User: The target is Retrotransposon Copia-like N-terminal domain-containing protein, from the NPAAA clade.

Target sequence: MAAPNNNSNLKELMEFNTNSHLPIKLSGTNYSAWYKQCSALLIASDLEGFVTGTKKCPPATIVTGETTSPNPDHSLWIRQDKLIYLALLGSYDSEARSVIATSDMSYDAWTSLARAFSN

Starting binder sequence: NSSSSAAEEMVKIFIDTVEILIDDDKIDLSESTLRLFLNVRGQAFEDIDDSGSEVPEEVSKELKKYEDKLQRMLKKKIAEKKKQ

Folding the sequences together gives this model.
């Protein structure tokens, strides 16, 4: 069995900063433009999978043989998702933020915004 | 007795999120990321003020605690950059 080929100390959080790199804030009338720009930023940072749900949260524990231990990849995933979530919170007006506040993960926030504003 | 508004929920979410990101002191957050956190915190308070909502005093104290920690982390990051 191959050891996890990742330097957990070298798996750094990817910066996602909507203040610096996203020129528009979401309002009720600009969702489509905001979505395109935010998606492009996420893709450029290789973070799109967090908001689309294709990058799944790893299990909190690993079973090796009969031993159960904490999974450090879970902790890193949570922190990366929280960074994205916080940046999304910072990119909206107050109405959009209340839509997000019903979820704790970037995928749920992203999906809720699409549901609330794209139709 | 206790009630939650969207603004109060956002403040609690901010606190929980920032705590996870900065609690173990091993996370090396960039200056730009620290500034983002402080900006989001400022926006949350503007929303509270605009809506007339209030957060419980203990939540407000906890928010101030993490704001102070973020400010100290930012100051340290700036000082490290100047030493180079």
């Amino acid at each position: 069995m191959a050891a996890p080929n990742n330097n957990s100390n070298l798996k750094e959080l990817m910066e996602f900063n909507t203040n610096s790199h996203l020129p528009i804030k979401l309002s009720g009338t600009n969702y489509s433009a905001w979505y395109k720009q935010c998606s492009a930023l996420l893709i450029a940072s290789d973070l799109e999978g967090f908001v689309t749900g294709t990058k799944k949260c790893p299990p909190a524990t690993i079973v090796t043989g009969e031993t159960t231990s904490p999974n450090p990849d879970h902790s890193l995933w949570i922190r990366q998702d929280k960074l994205i979530y916080l940046a999304l919170l910072g990119s909206y007006d107050s109405e959009a933020r209340s839509v997000i506040a019903t979820s704790d993960m970037s995928y749920d926030a992203w999906t809720s915004l699409a549901r609330a504003f794209s139709n | 007795n206790s009630s939650s508004s969207a603004a109060e929920e956002m403040v609690k979410i901010f606190i929980d999120t920032v705590e996870i990101l900065i609690d173990d002191d091993k996370i090396d957050l960039s200056e730009s990321t620290l500034r983002l956190f402080l900006n989001v915190r400022g926006q949350a308070f503007e929303d509270i003020d605009d809506s007339g909502s209030e957060v419980p005093e203990e939540v407000s104290k906890e928010l101030k605690k993490y704001e102070d920690k973020l400010q100290r982390m930012l100051k340290k990051k700036i000082a490290e950059k100047k030493k180079q």

Reply: All structures and outcomes here are computed, with no experimental confirmation.

User: Rate the first step, E9Q+F14Y+G42D: is it predicted to help, hurt, or be neutral?

Reply: It helps in the prediction and becomes the current lead. In the binder's first helix, Q9 rests against target A101, which E9 only grazed, and Y14 keeps the aromatic contact with target L86. D42, in the second helix, makes no lasting contact. Closer packing may contribute, but no single mutation can take the credit.

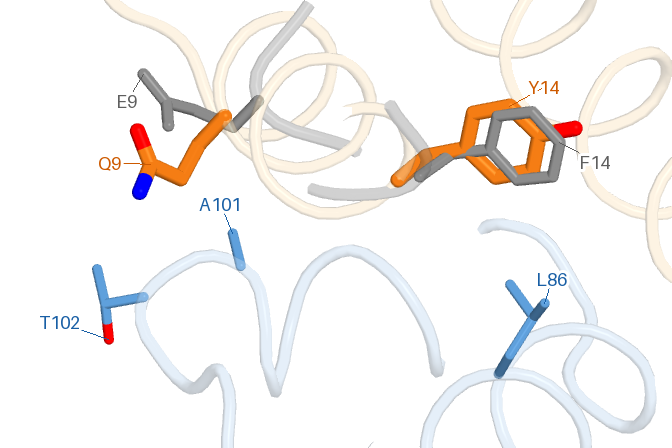
E9Q+F14Y near target L86, A101 and T102, with old side chains gray, new ones orange and target residues blue. Throughout, dashed lines are the polar contacts of just the one model drawn; the description keeps to bonds found in a majority of the models.

User: Would A6I+Q43K be expected to help or hurt the interaction?

Reply: Hurt, so both are dropped. In the first helix, I6 loses alanine's contact with target S98 and only brushes A101. In the second, K43 gives up glutamine's hydrogen bond to target R97 and puts a positive charge beside that arginine, which is plausibly unfavorable.

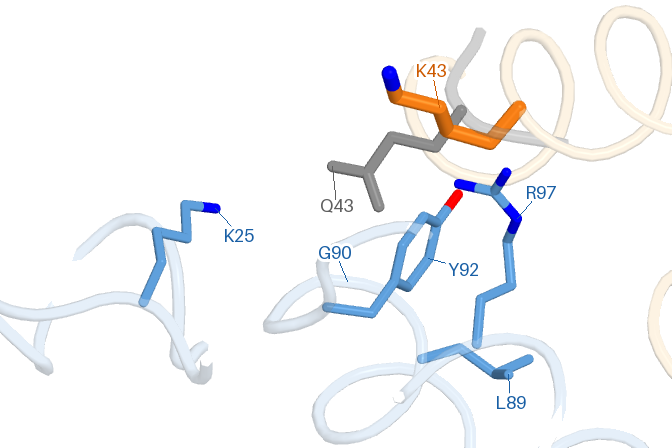
Q43K with target K25, G90 and R97.

User: What happens to predicted affinity with T17V+L21E+F37Y?

Reply: It falls sharply, and the binder can no longer be placed reliably. In the current lead, these residues together cover target R79, K82, L83 and L86. Bringing a charge and a hydroxyl toward the two leucines could be costly, though that is inferred from the old contacts alone.

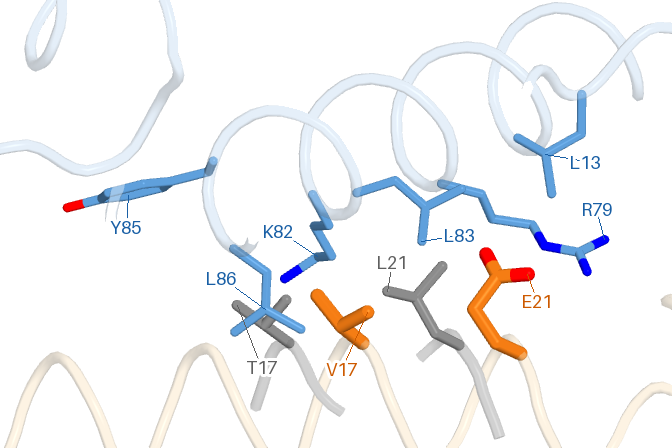
T17V+L21E with target R79, K82, L83 and L86.

User: How does D24T+I27L+D47E rate?

Reply: It hurts predicted binding. In the binder's loop, T24 cannot keep aspartate's salt bridge to target R79, a likely cost. L27 still touches R79 and adds target L13, while E47 preserves the second helix's salt bridge to target R97. Binder L36 also loses target N17.

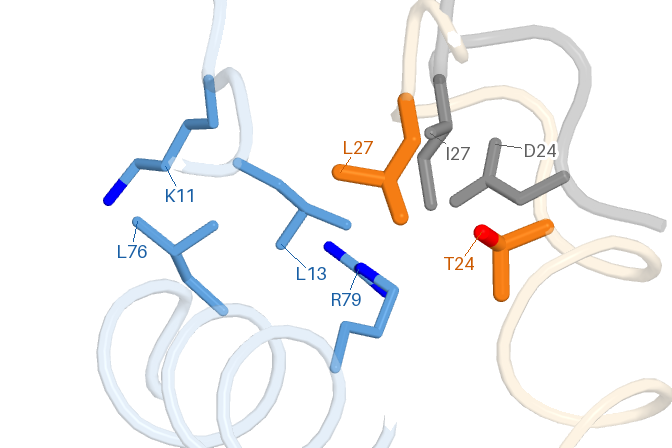
D24T+I27L with target L13 and R79.

User: Would A6F+L36Q help or hurt?

Reply: Hurt, according to the prediction. F6 reaches target R97 and A101 as well as S98. Q36, in the second helix, keeps leucine's contacts with target N17, N19 and A87 and adds a hydrogen bond to the T18 backbone. These added contacts don't explain the decline.

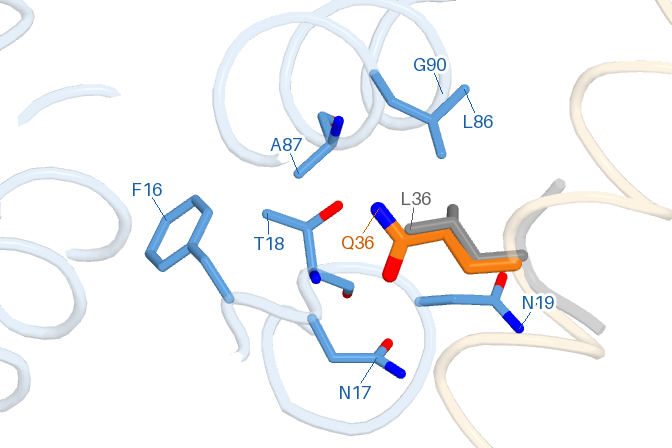
L36Q with target N17, T18, N19 and A87.

User: What happens to affinity when L21I+A44V is introduced?

Reply: Predicted affinity rises greatly, making this the current lead. In the first helix, I21 stays against target K82 and L83 but leaves R79, as does binder I27. In the second, V44 lightly touches target L89 and R97, where alanine had no steady contact, and binder Q43 gains a hydrogen bond to target K25. The branched hydrophobic side chains may seat the helices better, but their contributions can't be separated.

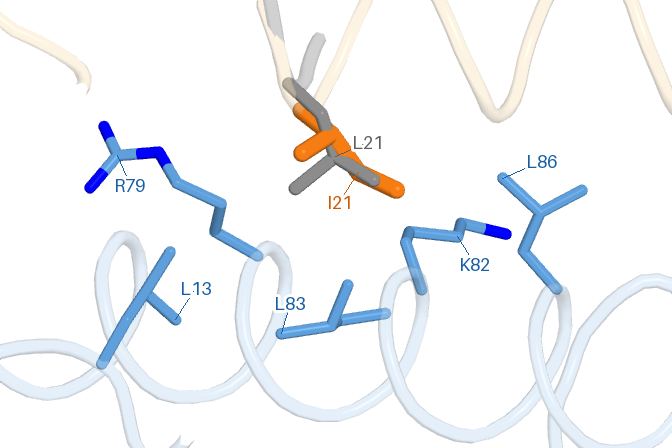
L21I with target R79, K82, L83 and L86.

User: Rate R35I: helps, hurts, or neutral?

Reply: Neutral in the prediction, so R35 stays. Either side chain only skims target N19 from the second helix, suggesting a peripheral position. Binder M10 loses target R97 and binder Q43 loses a hydrogen bond to the target G90 backbone, with little apparent cost.

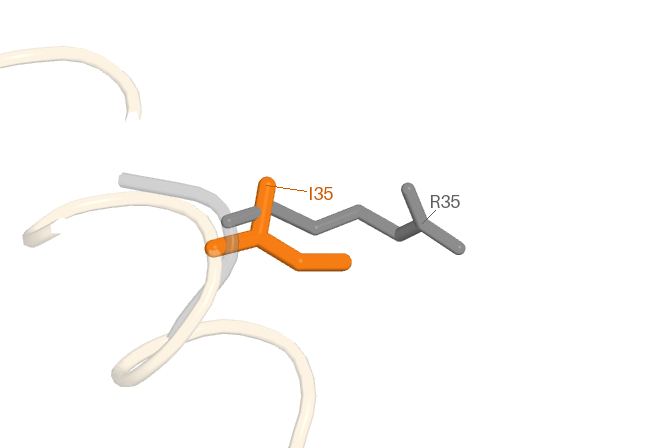
R35I, with no target residue close enough to be drawn.

User: Would I20E+L36N+V44M help or hurt?

Reply: Hurt, by a large predicted margin. E20, in the first helix, touches target K82 as isoleucine did, without forming a salt bridge. N36 loses target A87, and M44 loses the light touch on target L89. Binder A6 and M10 also lose target S98 and I100, respectively. Poorer hydrophobic packing is a reasonable reading.

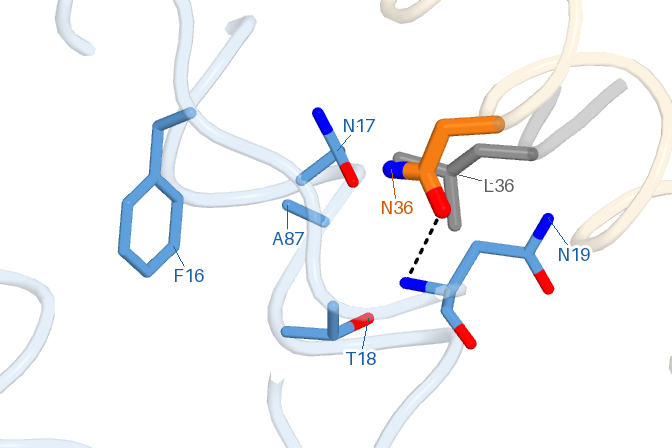
L36N with target N17, N19 and A87.

User: What does M10V+S32Q do to affinity?

Reply: Modelled affinity falls. From the first helix, M10 spans target L89, R97, I100 and A101, whereas the shorter valine reaches only A101, a probable cost. Q32, in the second helix, retains the backbone hydrogen bond to target N17. Elsewhere, binder V40 gains target G90 and binder A6 loses target S98.

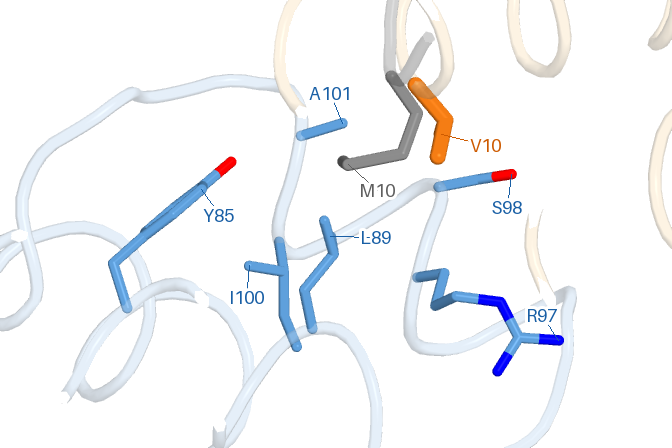
M10V with target L89, R97, I100 and A101.

User: How would you rate Q9V?

Reply: It hurts predicted binding. Valine sits against target A101, which glutamine only grazes in the current lead, and binder I20 and I27 gain contacts with target R79. However, binder T33 loses its hydrogen bond to target E15. The local contacts don't account for the result.

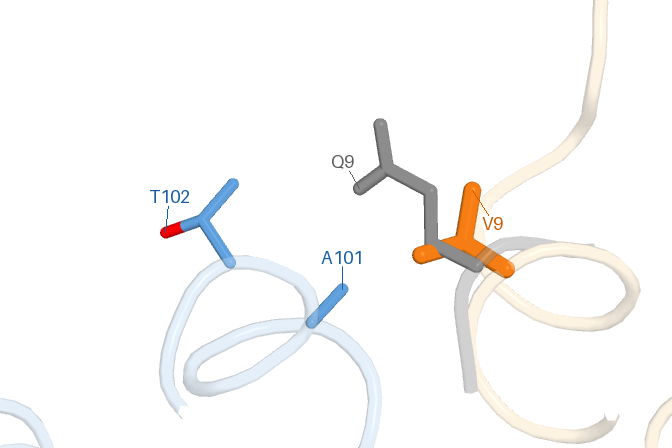
Q9V with target A101 and T102.

User: Would Y14D+D28W+Q43K help or hurt?

Reply: Hurt badly in the prediction, leaving no trustworthy arrangement of the complex. D14 replaces the ring against target L86 with a charge, and W28 adds bulk at a loop position that scarcely meets target L10. K43 replaces a glutamine that hydrogen-bonds to target K25, R97 and the G90 backbone. Any of these could contribute.

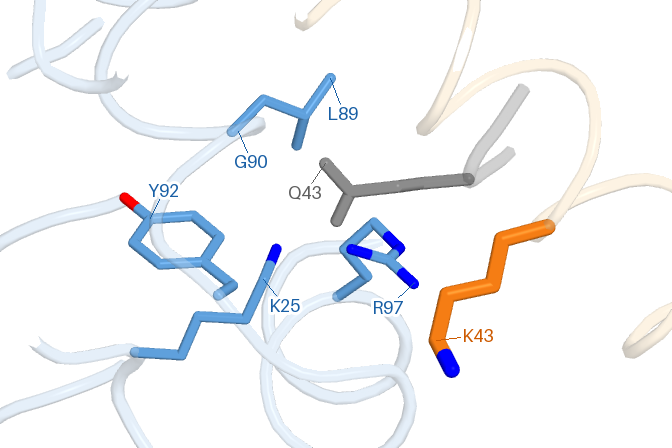
Q43K, laid onto the earlier design's pose, with target K25, G90 and R97.

User: What happens to affinity with I20V+L36F+F37W?

Reply: Predicted affinity drops steeply, and the binder's position is again uncertain. V20 shortens a side chain lying against target K82. F36 and W37 enlarge neighbors that meet target N17 and A87, and L83 and L86, respectively. Crowding is a possible cause.

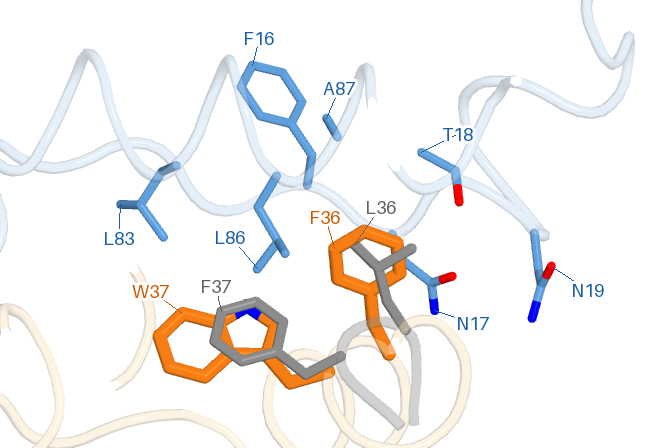
L36F+F37W with target N17, L83, L86 and A87.

User: Rate M10T+Q43L: helps, hurts, or neutral?

Reply: Hurts, as modelled. T10 keeps only target L89 from methionine's partners, echoing the lost reach with valine. L43 touches target G90 and R97 but cannot make glutamine's hydrogen bonds. Binder F37 also loses target L83, and new contacts from binder I20 and I27 apparently don't compensate.

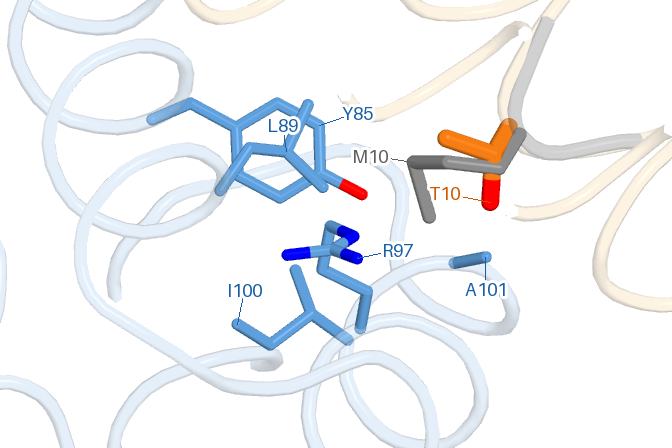
M10T with target L89, R97, I100 and A101.

User: Would I13T+I20L help or hurt?

Reply: It is predicted to hurt. Both lie in the first helix. T13 keeps target Y85 but loses D104, while L20 still meets target K82. The smaller, more polar threonine may cover its patch less well, although leucine's different shape could also matter.

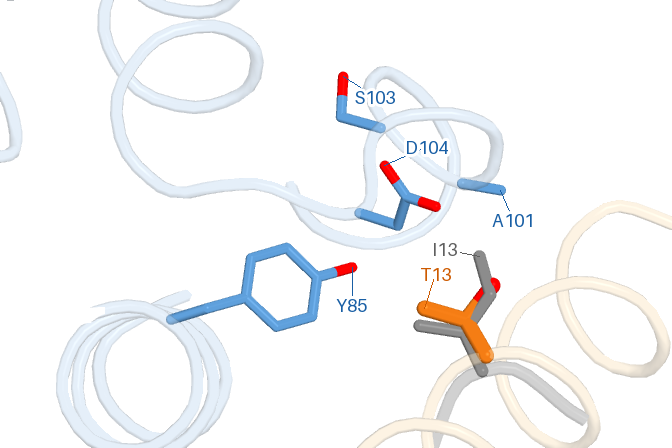
I13T with target Y85, A101 and D104.

User: What happens to affinity when N39D is introduced?

Reply: Predicted affinity rises, and this becomes the current lead. In the second helix, N39 only brushes target N19, whereas D39 hydrogen-bonds to it. A carboxylate is a good acceptor for an asparagine amide, which likely explains the gain. The same M10 and Q43 contacts disappear as with the neutral R35I.

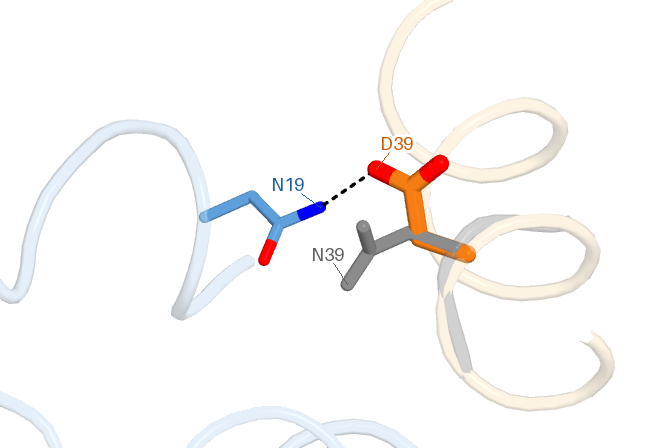
N39D with target N19.

User: How does V11I+T17S+L34Y rate?

Reply: It hurts predicted binding severely. Binder positions 11 and 34, in the first and second helices, have no steady target contact before or after. S17 still meets target K82 and L86, with one methyl group fewer. Elsewhere, binder M10, D39 and V40 lose target I100, N19 and L86, respectively. The helices may have shifted, but the responsible mutation is unclear.

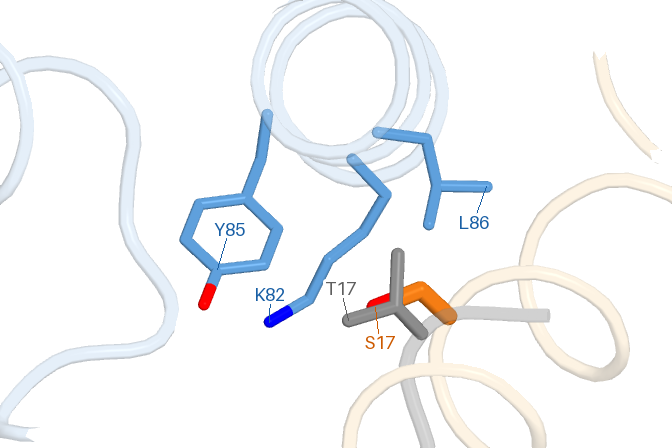
T17S with target K82, Y85 and L86.

User: Would D28K help or hurt?

Reply: Hurt, the prediction says. D28 only skims target E15, while K28 lies against target E12 and forms a backbone hydrogen bond with target K11, as does binder K26. Yet binder A6, M10 and I13 lose target S98, I100 and D104, respectively. The loop's new contacts may come at the first helix's expense.

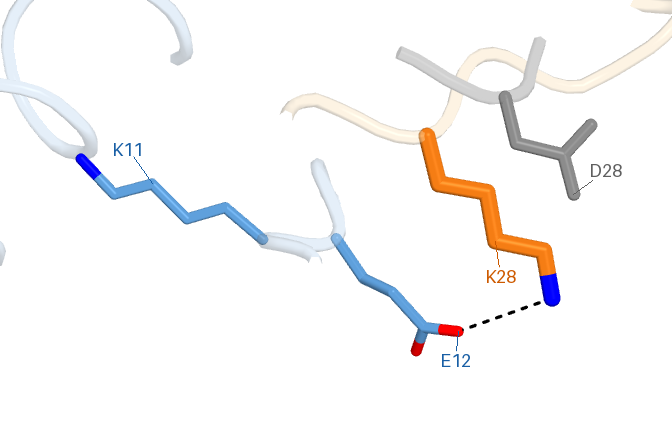
D28K with target K11 and E12.

User: What does V18Y+S30K do to affinity?

Reply: Computed affinity falls sharply. In the first helix, Y18 loses valine's light contact with target L86. In the loop, K30 still touches target E15 but loses serine's hydrogen bonds and forms no salt bridge. Binder S32 also loses a hydrogen bond to target N17, and binder I21 leaves target L86. Disrupting that polar network is a plausible cost.

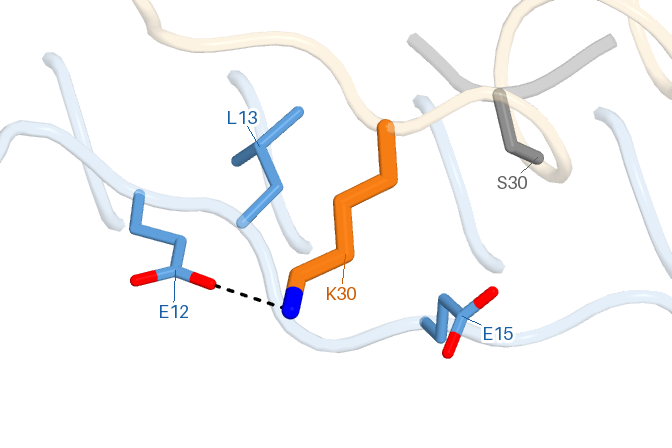
S30K with target E12, L13 and E15.

User: Which design comes out best overall?

Reply: The one carrying E9Q+F14Y+L21I+N39D+G42D+A44V. Its predicted binding is far better than the starting design's, and its modelled interface is confident.

Final sequence: NSSSSAAEQMVKIYIDTVEIIIDDDKIDLSESTLRLFLDVRDQVFEDIDDSGSEVPEEVSKELKKYEDKLQRMLKKKIAEKKKQ

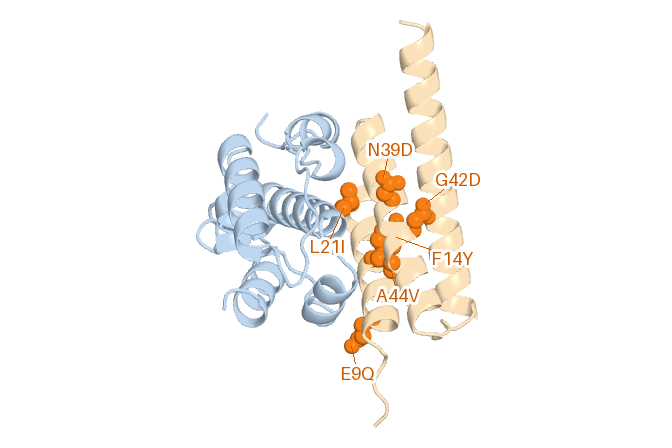
The final complex, with the target pale blue, the binder pale orange and side chains that differ from the start as orange spheres.

User: What does this target want from a binder?

Reply: The predictions favor a well-fitted, largely hydrophobic center. Binder Y14, T17, I20, I21, L36, F37 and V40 cover target K82, L83, L86, A87 and L89, with aromatics at 14 and 37 and mostly medium-sized aliphatic side chains around them. A long side chain like binder M10 reaches target L89, I100 and A101, while binder I13 covers target Y85. Small A6, polar Q9 and branched V44 are worth keeping in the binder.

Around that center, they favor specific polar partners: binder S30 and T33 for target E15, S32 for N17, D39 for N19, Q43 for K25 and R97, and acidic D47 for R97.

They argue against shortening binder positions 10, 13 or 17, charging 14, 20 or 21, enlarging 36 and 37, or placing lysine at 30 or 43, though these warnings come from combined mutations. Q9V and D28K are each unfavorable alone despite adding contacts, so a new contact should be judged by how the whole predicted interface responds.